# Side-chain replacements in an antibody against a Bacteroidales protein

The target is a helicase-associated domain-containing protein from Bacteroidales.

Target sequence: MTQDEKWMLKYNEVVVFIETNHRNPSRHRLEEHDMLNWVKANRKVMNAGKMRPERVEAFGRLMALMEEYKRKNQYE

Starting antibody Fv, with heavy (HC) and light (LC) chains each numbered sequentially: VH: EVQLVQSGAEVKKPGESLKISCKGSGYYFSLYFIAWVRQMPGKGLEWMGMILPGVGFIYYSPSFQGQVTISADKSITTAYLQWSSLKASDTAMYYCARLGDNGGPVLQYWGQGTLVTVSS VL: DIVMTQTPLSSPVTLGQPASISCRSSQSLVSSDGNSYLSWLQQRPGQPPRLLIYKASNRASGVPDRFSGSGAGTDFTLKISRVEAEDVGVYYCMQNYELPWTFGGGTKVEIK

Predicted structure:
């Protein structure tokens, strides 16, 4: 499996998790830490301006999706 | 349909502040990067930076870091380019452009441009 | 920063004849997916830029098939198979492989 295929599989895992559970992965649930660590690592790459071009728009939309649910959780 | 509509032309003096706008419609504004591009009179295109409005993430080209401010207001689906103190060398046409879908075209949608003239 | 070099600076062309524009990048634009992240833009007089080609060879929606892009890595070409009067303008290559994104200096296509 190529690096691009591995990246897209993890991306889809995180997106499906959020859409299915209607919330972001929680730092309080050990089984969800892998998703959070993956997002954190990729956010660091994006912030440094070093994200591969094929991933910039997809990861940007994931960040926006996660921000939306962060606000919802803030008021619950 | 996707549209980017920019604010009108500006005639300013050196030292004045300015904020120009780019209003997006026909798409989910928060999910797409908006880029700003400068074209000085008779010159080519220069990429200034981009913003992801849903997160507030901004990347500035090093040539423009500290020279301009990029921002957005999601409630009115508008991105901004702002100067605190204009210089004559800021005289240019300024375009906003939206990035495309992942795996598709980049900078597929463009605003009509905002001409900024800075002269004594 | 990736430097994009276009040649020629000006390309006068007889109506109905082909035109060819070259773009060279200071480093490879090939990502791990095998694509070259190079776009071609057209700017007609008095108009905003218009995307013609992305990822080196893909025509954007609504772009006539007389426009074609080729090349990979560091050397790229935009071809117009038969130049029409509406093709007059300035053509830019642009890389979106690595931030900051950068443009070539432009090539003016005009009818002689």
């Amino acid at each position: 499996m190529t690096q691009d295929e591995k990246w897209m599989l993890k991306y889809n895992e995180v997106v499906v998790f959020i859409e299915t559970n209607h919330r972001n992965p929680s730092r309080h649930r050990l089984e969800e830490h892998d998703m959070l660590n993956w997002v954190k690592a990729n956010r660091k790459v994006m912030n440094a301006g070093k994200m591969r071009p094929e991933r910039v728009e997809a990861f940007g939309r994931l960040m926006a999706l996660m921000e939306e649910y962060k606000r919802k959780n803030q008021y619950e | 349909e996707v549209q980017l509509v920019q604010s009108g032309a500006e005639v300013k003096k050196p030292g004045e502040s300015l904020k120009i706008s780019c209003k997006g419609s026909g798409y989910y504004f928060s999910l797409y990067f908006i880029a700003w591009v400068r074209q000085m009179p008779g010159k080519g295109l220069e990429w200034m930076g981009m913003i992801l409005p849903g997160v507030g993430f901004i990347y500035y080209s090093p040539s423009f870091q500290g020279q301009v401010t990029i921002s957005a207001d999601k409630s009115i689906t508008t991105a901004y380019l702002q100067w605190s103190s204009l210089k004559a060398s800021d005289t240019a046409m300024y375009y906003c452009a939206r990035l495309g879908d992942n795996g598709g075209p980049v900078l597929q949608y463009w605003g009509q441009g905002t001409l900024v003239t800075v002269s004594s | 920063d990736i430097v994009m070099t276009q040649t020629p600076l000006s390309s006068p062309v007889t109506l109905g004849q082909p035109a060819s524009i070259s773009c060279r990048s200071s480093q490879s634009l090939v990502s791990s997916d095998g694509n070259s992240y190079l776009s071609w833009l057209q700017q007609r007089p008095g108009q905003p830029p218009r995307l013609l080609i992305y990822k080196a060879s893909n025509r954007a929606s609504g772009v006539p098939d007389r426009f074609s892009g080729s090349g990979a890595g560091t050397d790229f070409t935009l071809k117009i198979s038969r130049v029409e009067a509406e093709d007059v303008g300035v053509y830019y290559c642009m890389q979106n492989y690595e931030l900051p994104w950068t443009f070539g200096g432009g090539t003016k296509v005009e009818i002689k």

All structures and effects here are computed rather than measured, based on how a structure prediction model rates the interface.

## The first loop of each chain

The first variant carries HC Phe33Tyr, in CDR-H1. The starting design, our initial template, cannot be placed reliably on the target, so Phe33 has no assignable contacts. The modelled interaction gets weaker. Tyrosine adds only a hydroxyl, and with the placement still uncertain, no contact explains the loss.

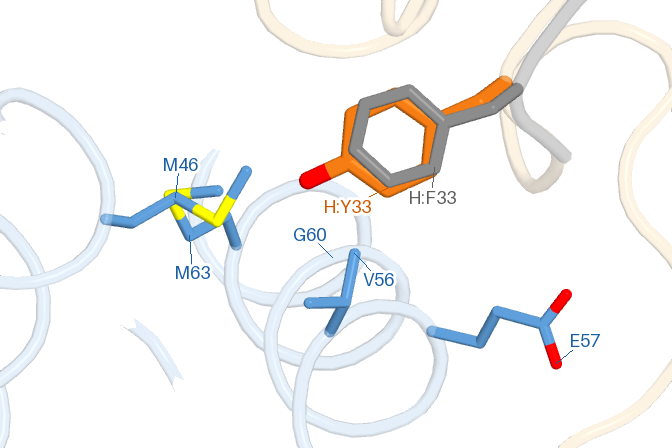
HC Phe33Tyr near target Met46, Val56 and Gly60, with the old side chain gray, the new one orange and target residues blue. Here and below, any dashes link polar atoms that lie close in one sampled model; a bond that most other predictions lack is treated as absent in the text.

HC Phe33Asn exchanges the same ring for a small amide. This also weakens the modelled interaction, and the placement stays unresolved. The two results may reflect a preference for a nonpolar ring here.

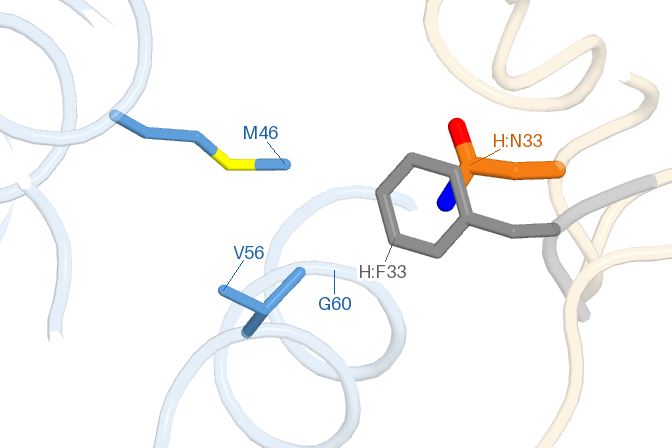
HC Phe33Asn with target Met46, Val56 and Gly60.

LC Ser32Asn enlarges a polar residue in CDR-L1 whose partners are likewise unknown. The modelled interaction is essentially unchanged, and the template stays. With neither design settled on the target, this says little about what the position needs.

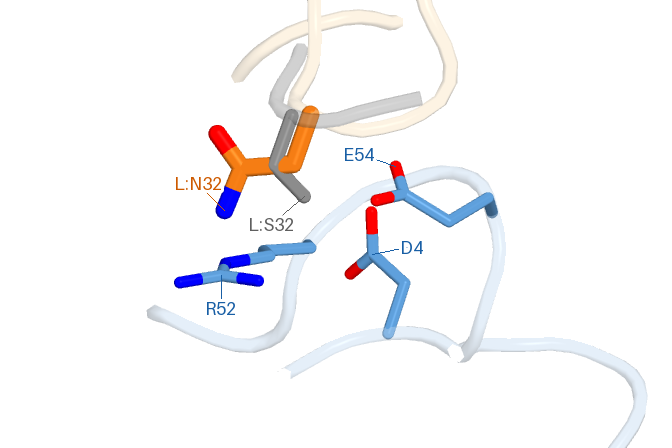
LC Ser32Asn beside target Asp4, Arg52 and Glu54.

## The CDR-H3 backbone

HC Pro105Ala removes a proline, with no assignable contacts, from CDR-H3. The modelled interaction becomes much stronger, and this variant becomes the template. The complex now has a well-defined arrangement, in which Ala105 rests against target Pro53 and forms a backbone hydrogen bond to target Glu57. Proline restricts the backbone and lacks an amide hydrogen, so alanine probably both relaxes the loop and supplies a donor for the glutamate.

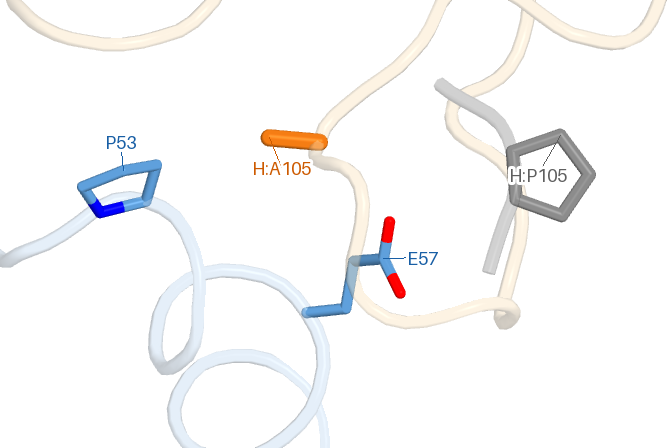
HC Pro105Ala at target Pro53 and Glu57, with the old binder superimposed on the new pose.

## The light-chain loops

In this template, LC Ser32 hydrogen-bonds to target Asp4 and Glu54. With LC Ser32Arg, the modelled interaction is much weaker. The arginine lies against target Arg52, bringing positive charges together, and the serine's bonds vanish. HC Asn102 and Ala105 also lose their backbone bonds to target Glu57, suggesting that a long side chain here disturbs the wider fit.

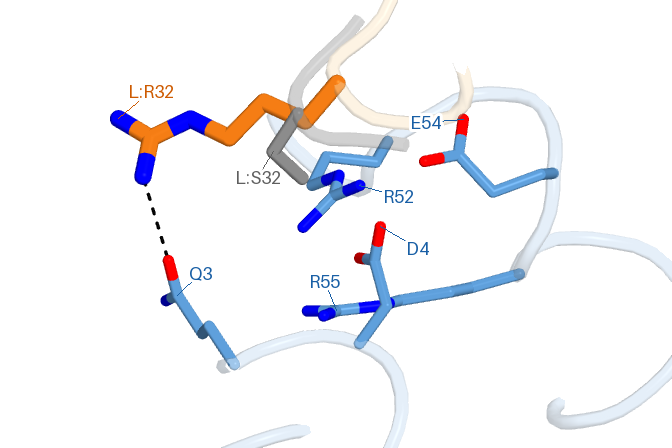
LC Ser32Arg among target Asp4, Arg52, Glu54 and Arg55.

LC Ser32Met replaces the same hydrogen-bonding serine with a long, uncharged side chain. Again the modelled interaction weakens sharply. Methionine leans on target Arg52, and the same CDR-H3 bonds disappear despite new heavy-chain packing elsewhere. Charge repulsion is therefore unlikely to explain the arginine result alone, since both replacements add bulk and remove the hydroxyl.

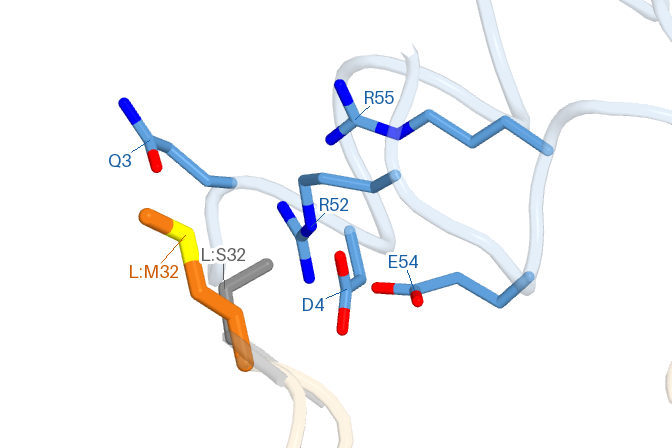
LC Ser32Met among target Asp4, Arg52, Glu54 and Arg55.

Next door, LC Asp33Ser changes a residue that makes a backbone hydrogen bond to target Asp4 and packs against target Glu54, close to both negative charges. The modelled interaction gets much weaker, and the antibody no longer has a dependable placement. Removing an apparent repulsion need not help: the aspartate may support the loop's shape.

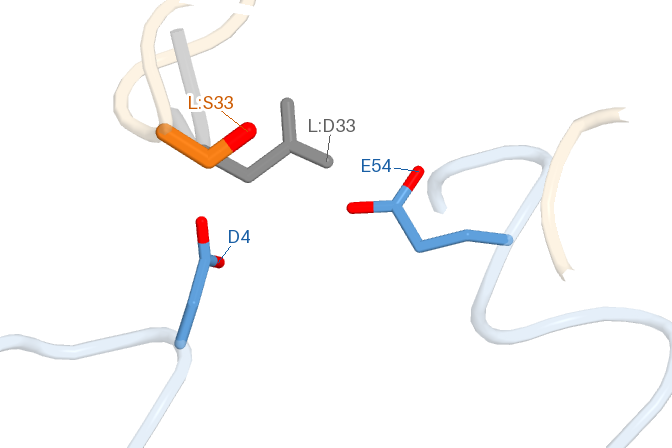
LC Asp33Ser beside target Asp4 and Glu54.

LC Ser32Ala removes just the hydroxyl from the serine that bonds to target Asp4 and Glu54. The result is a weaker modelled interaction. Alanine only grazes those acids and target Arg52, while HC Ala105 comes away from target Pro53. The milder loss, compared with arginine or methionine, suggests that hydrogen bonding and small size both matter.

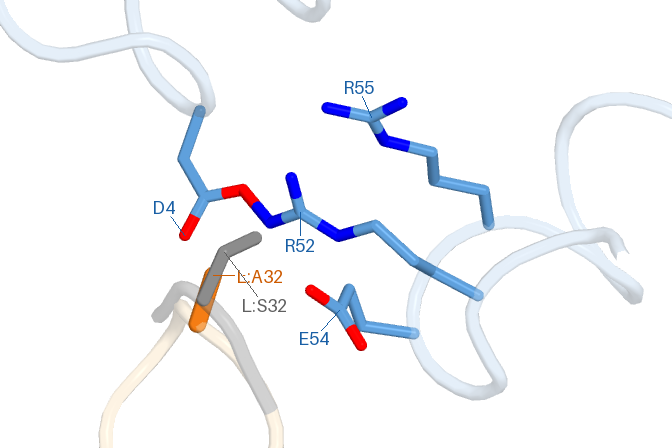
LC Ser32Ala with target Asp4, Arg52 and Glu54.

In CDR-L3, LC Asn96Ser shortens a residue that only brushes target Pro53. The modelled interaction strengthens, and the replacement joins HC Pro105Ala in the template. Serine has equally little contact with Pro53. Elsewhere, HC Tyr32 meets target Arg61, while HC Phe33 leaves target Met46 and LC Tyr97 leaves target Pro53. These shifts do not clearly explain the gain, which may be indirect.

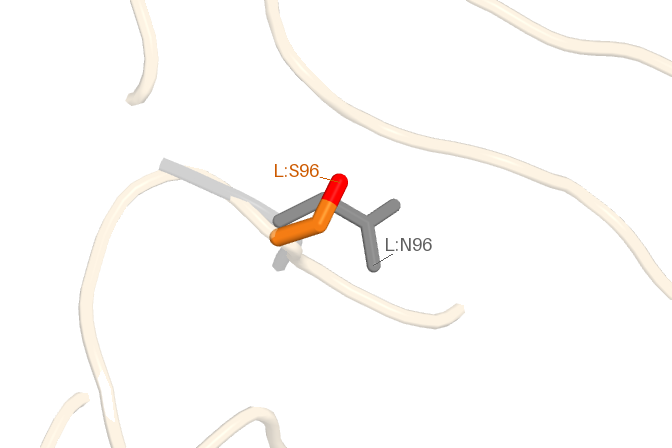
LC Asn96Ser, with no target residue close enough to be drawn.

## Glycines in CDR-H2 and CDR-H3

HC Gly54His adds a ring in CDR-H2, where glycine scarcely reaches target Ala64 and Glu67. It leaves the modelled interaction much weaker. Histidine packs against both and against target Glu68, whose backbone it hydrogen-bonds. Although other packing also appears, HC Leu31 loses target Ala64, HC Tyr32 loses target Arg61, and HC Tyr59 loses its bond to the backbone of target Met46. The added bulk probably shifts the heavy chain away from a better fit.

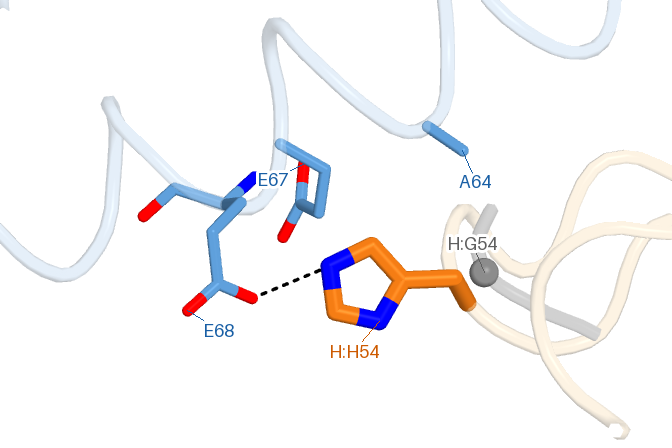
HC Gly54His against target Ala64, Glu67 and Glu68.

HC Gly103Lys puts a positive side chain on a CDR-H3 residue whose backbone bonds to target Glu57. The modelled interaction weakens greatly. That bond survives, and HC Asp101 even gains a salt bridge to target Arg61, but HC Tyr59 separates from target Met46 and HC Ala105 from target Pro53. The loop seems to accommodate a large side chain only at a cost elsewhere.

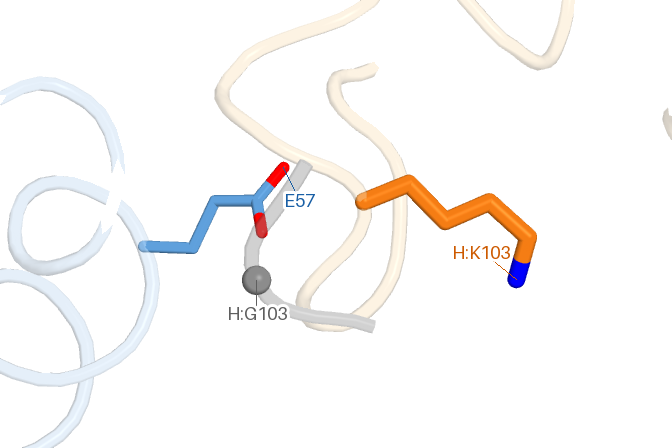
HC Gly103Lys beside target Glu57.

HC Gly103Leu gives the same partner of target Glu57 a branched, nonpolar side chain. Here too the modelled interaction is far weaker, and no reliable placement remains. Since charged and nonpolar replacements both fare poorly, glycine's small size or backbone freedom is probably what counts.

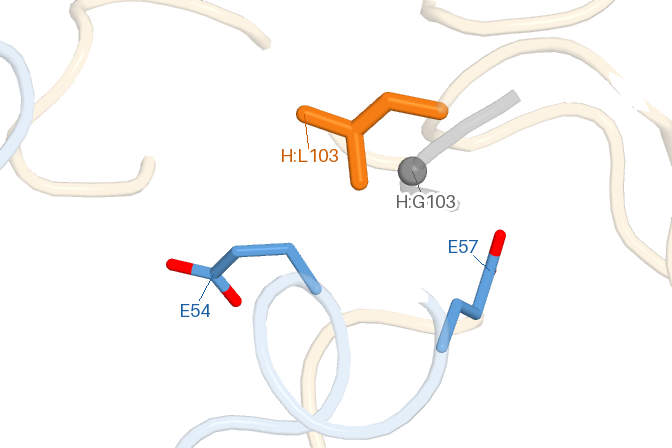
HC Gly103Leu near target Glu54 and Glu57.

## CDR-L1 and the acidic patch

LC Tyr37Trp enlarges an aromatic ring that lies against target Pro53 and Glu54. A much weaker modelled interaction follows, with the complex too uncertain to assign contacts. Tryptophan may be too broad for this space, or the tyrosine hydroxyl may matter.

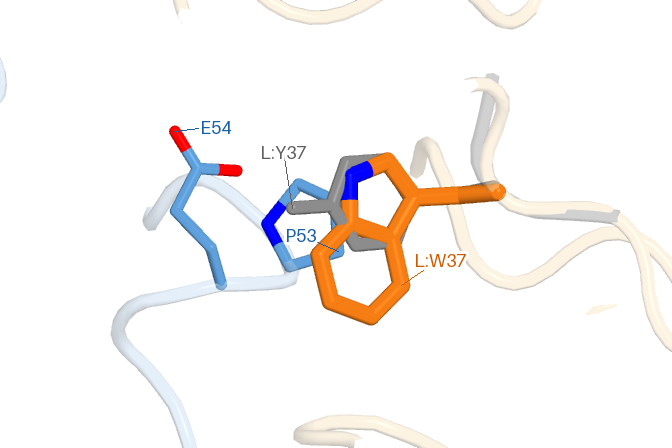
LC Tyr37Trp at target Pro53 and Glu54.

LC Asp33Ser returns, now on the template containing LC Ser96, where the aspartate still bonds through its backbone to target Asp4 and rests on target Glu54. Once more the modelled interaction gets much weaker. Serine hardly reaches either acid, and neighboring LC Ser31 loses its contacts with target Pro53 and Glu54. This supports the idea that Asp33 helps position the loop.

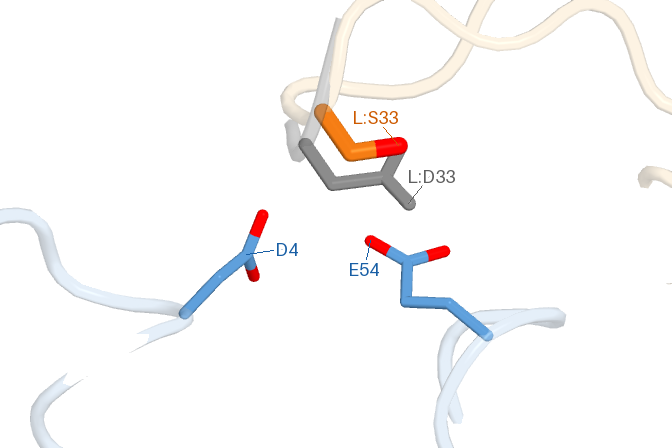
LC Asp33Ser with target Asp4 and Glu54.

LC Ser32Asn also recurs, this time replacing a serine with defined hydrogen bonds to target Asp4 and Glu54. The modelled interaction weakens. Asparagine instead touches and hydrogen-bonds to target Arg52, apparently a poor exchange. Its earlier neutrality probably reflects a template with no settled interface to lose.

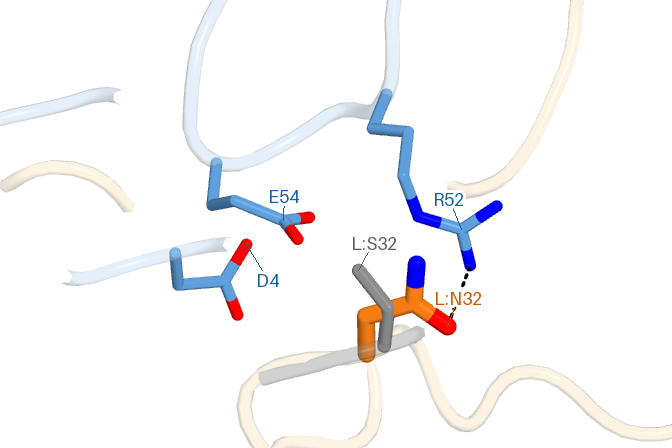
LC Ser32Asn near target Asp4, Arg52 and Glu54.

## CDR-H2 and CDR-H1 along the helices

HC Phe57Asn replaces a CDR-H2 ring that sits against target Met46 and Asn47. The modelled interaction becomes far weaker. Asparagine hydrogen-bonds to Asn47 but gives up the packing on Met46, while HC Tyr59 slips off target Gly49 and HC Ala105 off target Pro53. A polar contact seems unable to substitute for a broad ring covering the methionine.

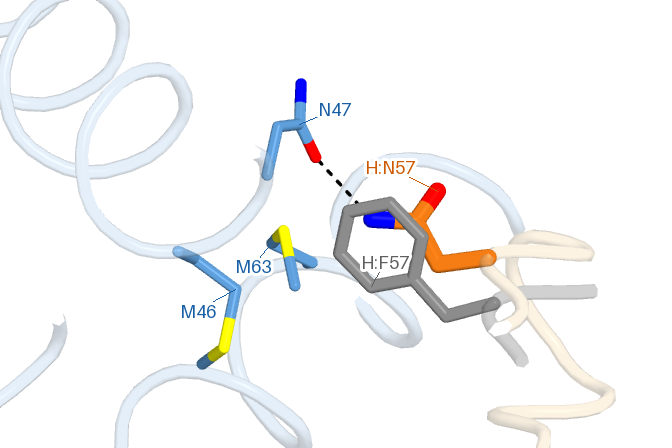
HC Phe57Asn with target Met46, Asn47 and Met63.

HC Gly54Lys places a flexible, positive side chain at the glycine that skims target Ala64 and Glu67. This weakens the modelled interaction. Lysine packs along both and forms a salt bridge with target Glu68, yet HC Leu31 loses target Ala64 and HC Tyr59 loses target Met46, much as with histidine. Flexibility and a complementary charge may soften the cost of bulk without cancelling it.

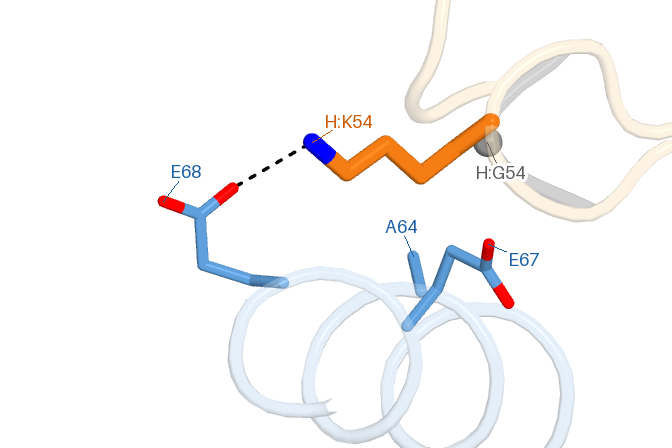
HC Gly54Lys against target Ala64, Glu67 and Glu68.

In CDR-H1, HC Leu31His replaces a side chain resting on target Arg61 and Ala64. The modelled interaction gets stronger, and the replacement is kept. Histidine preserves both contacts and adds a hydrogen bond to target Glu68, although HC Tyr32 leaves Arg61. A ring that can both pack and hydrogen-bond likely suits this partly charged helix surface better than leucine does.

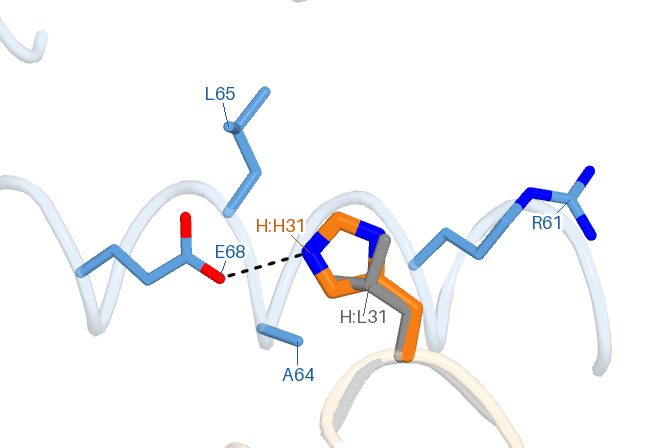
HC Leu31His among target Arg61, Ala64, Leu65 and Glu68.

## The whole interface

The best design combines HC Leu31His/Pro105Ala with LC Asn96Ser. Its interface is confidently predicted, and its modelled interaction is much stronger than that of the starting design.

Its sequence: VH: EVQLVQSGAEVKKPGESLKISCKGSGYYFSHYFIAWVRQMPGKGLEWMGMILPGVGFIYYSPSFQGQVTISADKSITTAYLQWSSLKASDTAMYYCARLGDNGGAVLQYWGQGTLVTVSS VL: DIVMTQTPLSSPVTLGQPASISCRSSQSLVSSDGNSYLSWLQQRPGQPPRLLIYKASNRASGVPDRFSGSGAGTDFTLKISRVEAEDVGVYYCMQSYELPWTFGGGTKVEIK

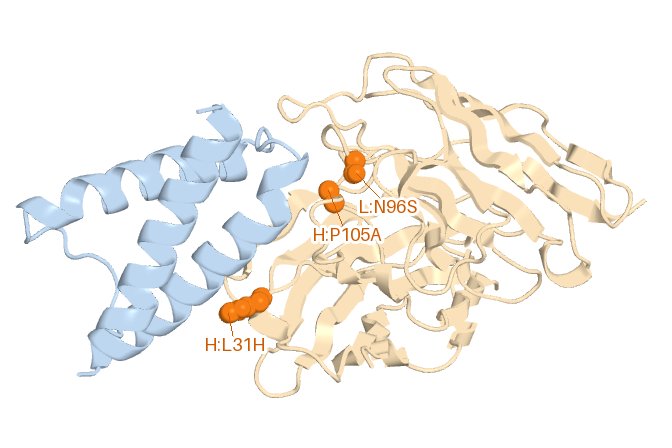
The final complex, with the target pale blue, the binder pale orange and side chains that differ from the start as orange spheres.

The predictions favor a CDR-H3 that offers its backbone, from HC Asn102 through Ala105, to target Glu57. That means glycine at HC 103 and alanine rather than proline at HC 105.

Around target Asp4, Pro53 and Glu54, they favor short polar residues, LC Ser31, Ser32 and Asp33, with LC Tyr37 packed alongside. Serine is also preferred to asparagine at LC 96, despite little direct contact.

Along the helices, the preferred design covers target Met46 with the aromatic rings of HC Phe33, Phe57 and Tyr59, and sets nonpolar HC Leu52 and Val55 against the patch of target Gly60, Met63 and Ala64. Polar rings, HC Tyr28 and His31, hydrogen-bond to target Glu68.

The predictions disfavor added bulk at HC 54, HC 103, LC 32 and LC 37, small polar substitutes for the phenylalanines at HC 33 and 57, and trading LC Asp33 for serine merely because it sits near acids. They favor a new hydrogen bond or salt bridge only when the surrounding fit largely survives.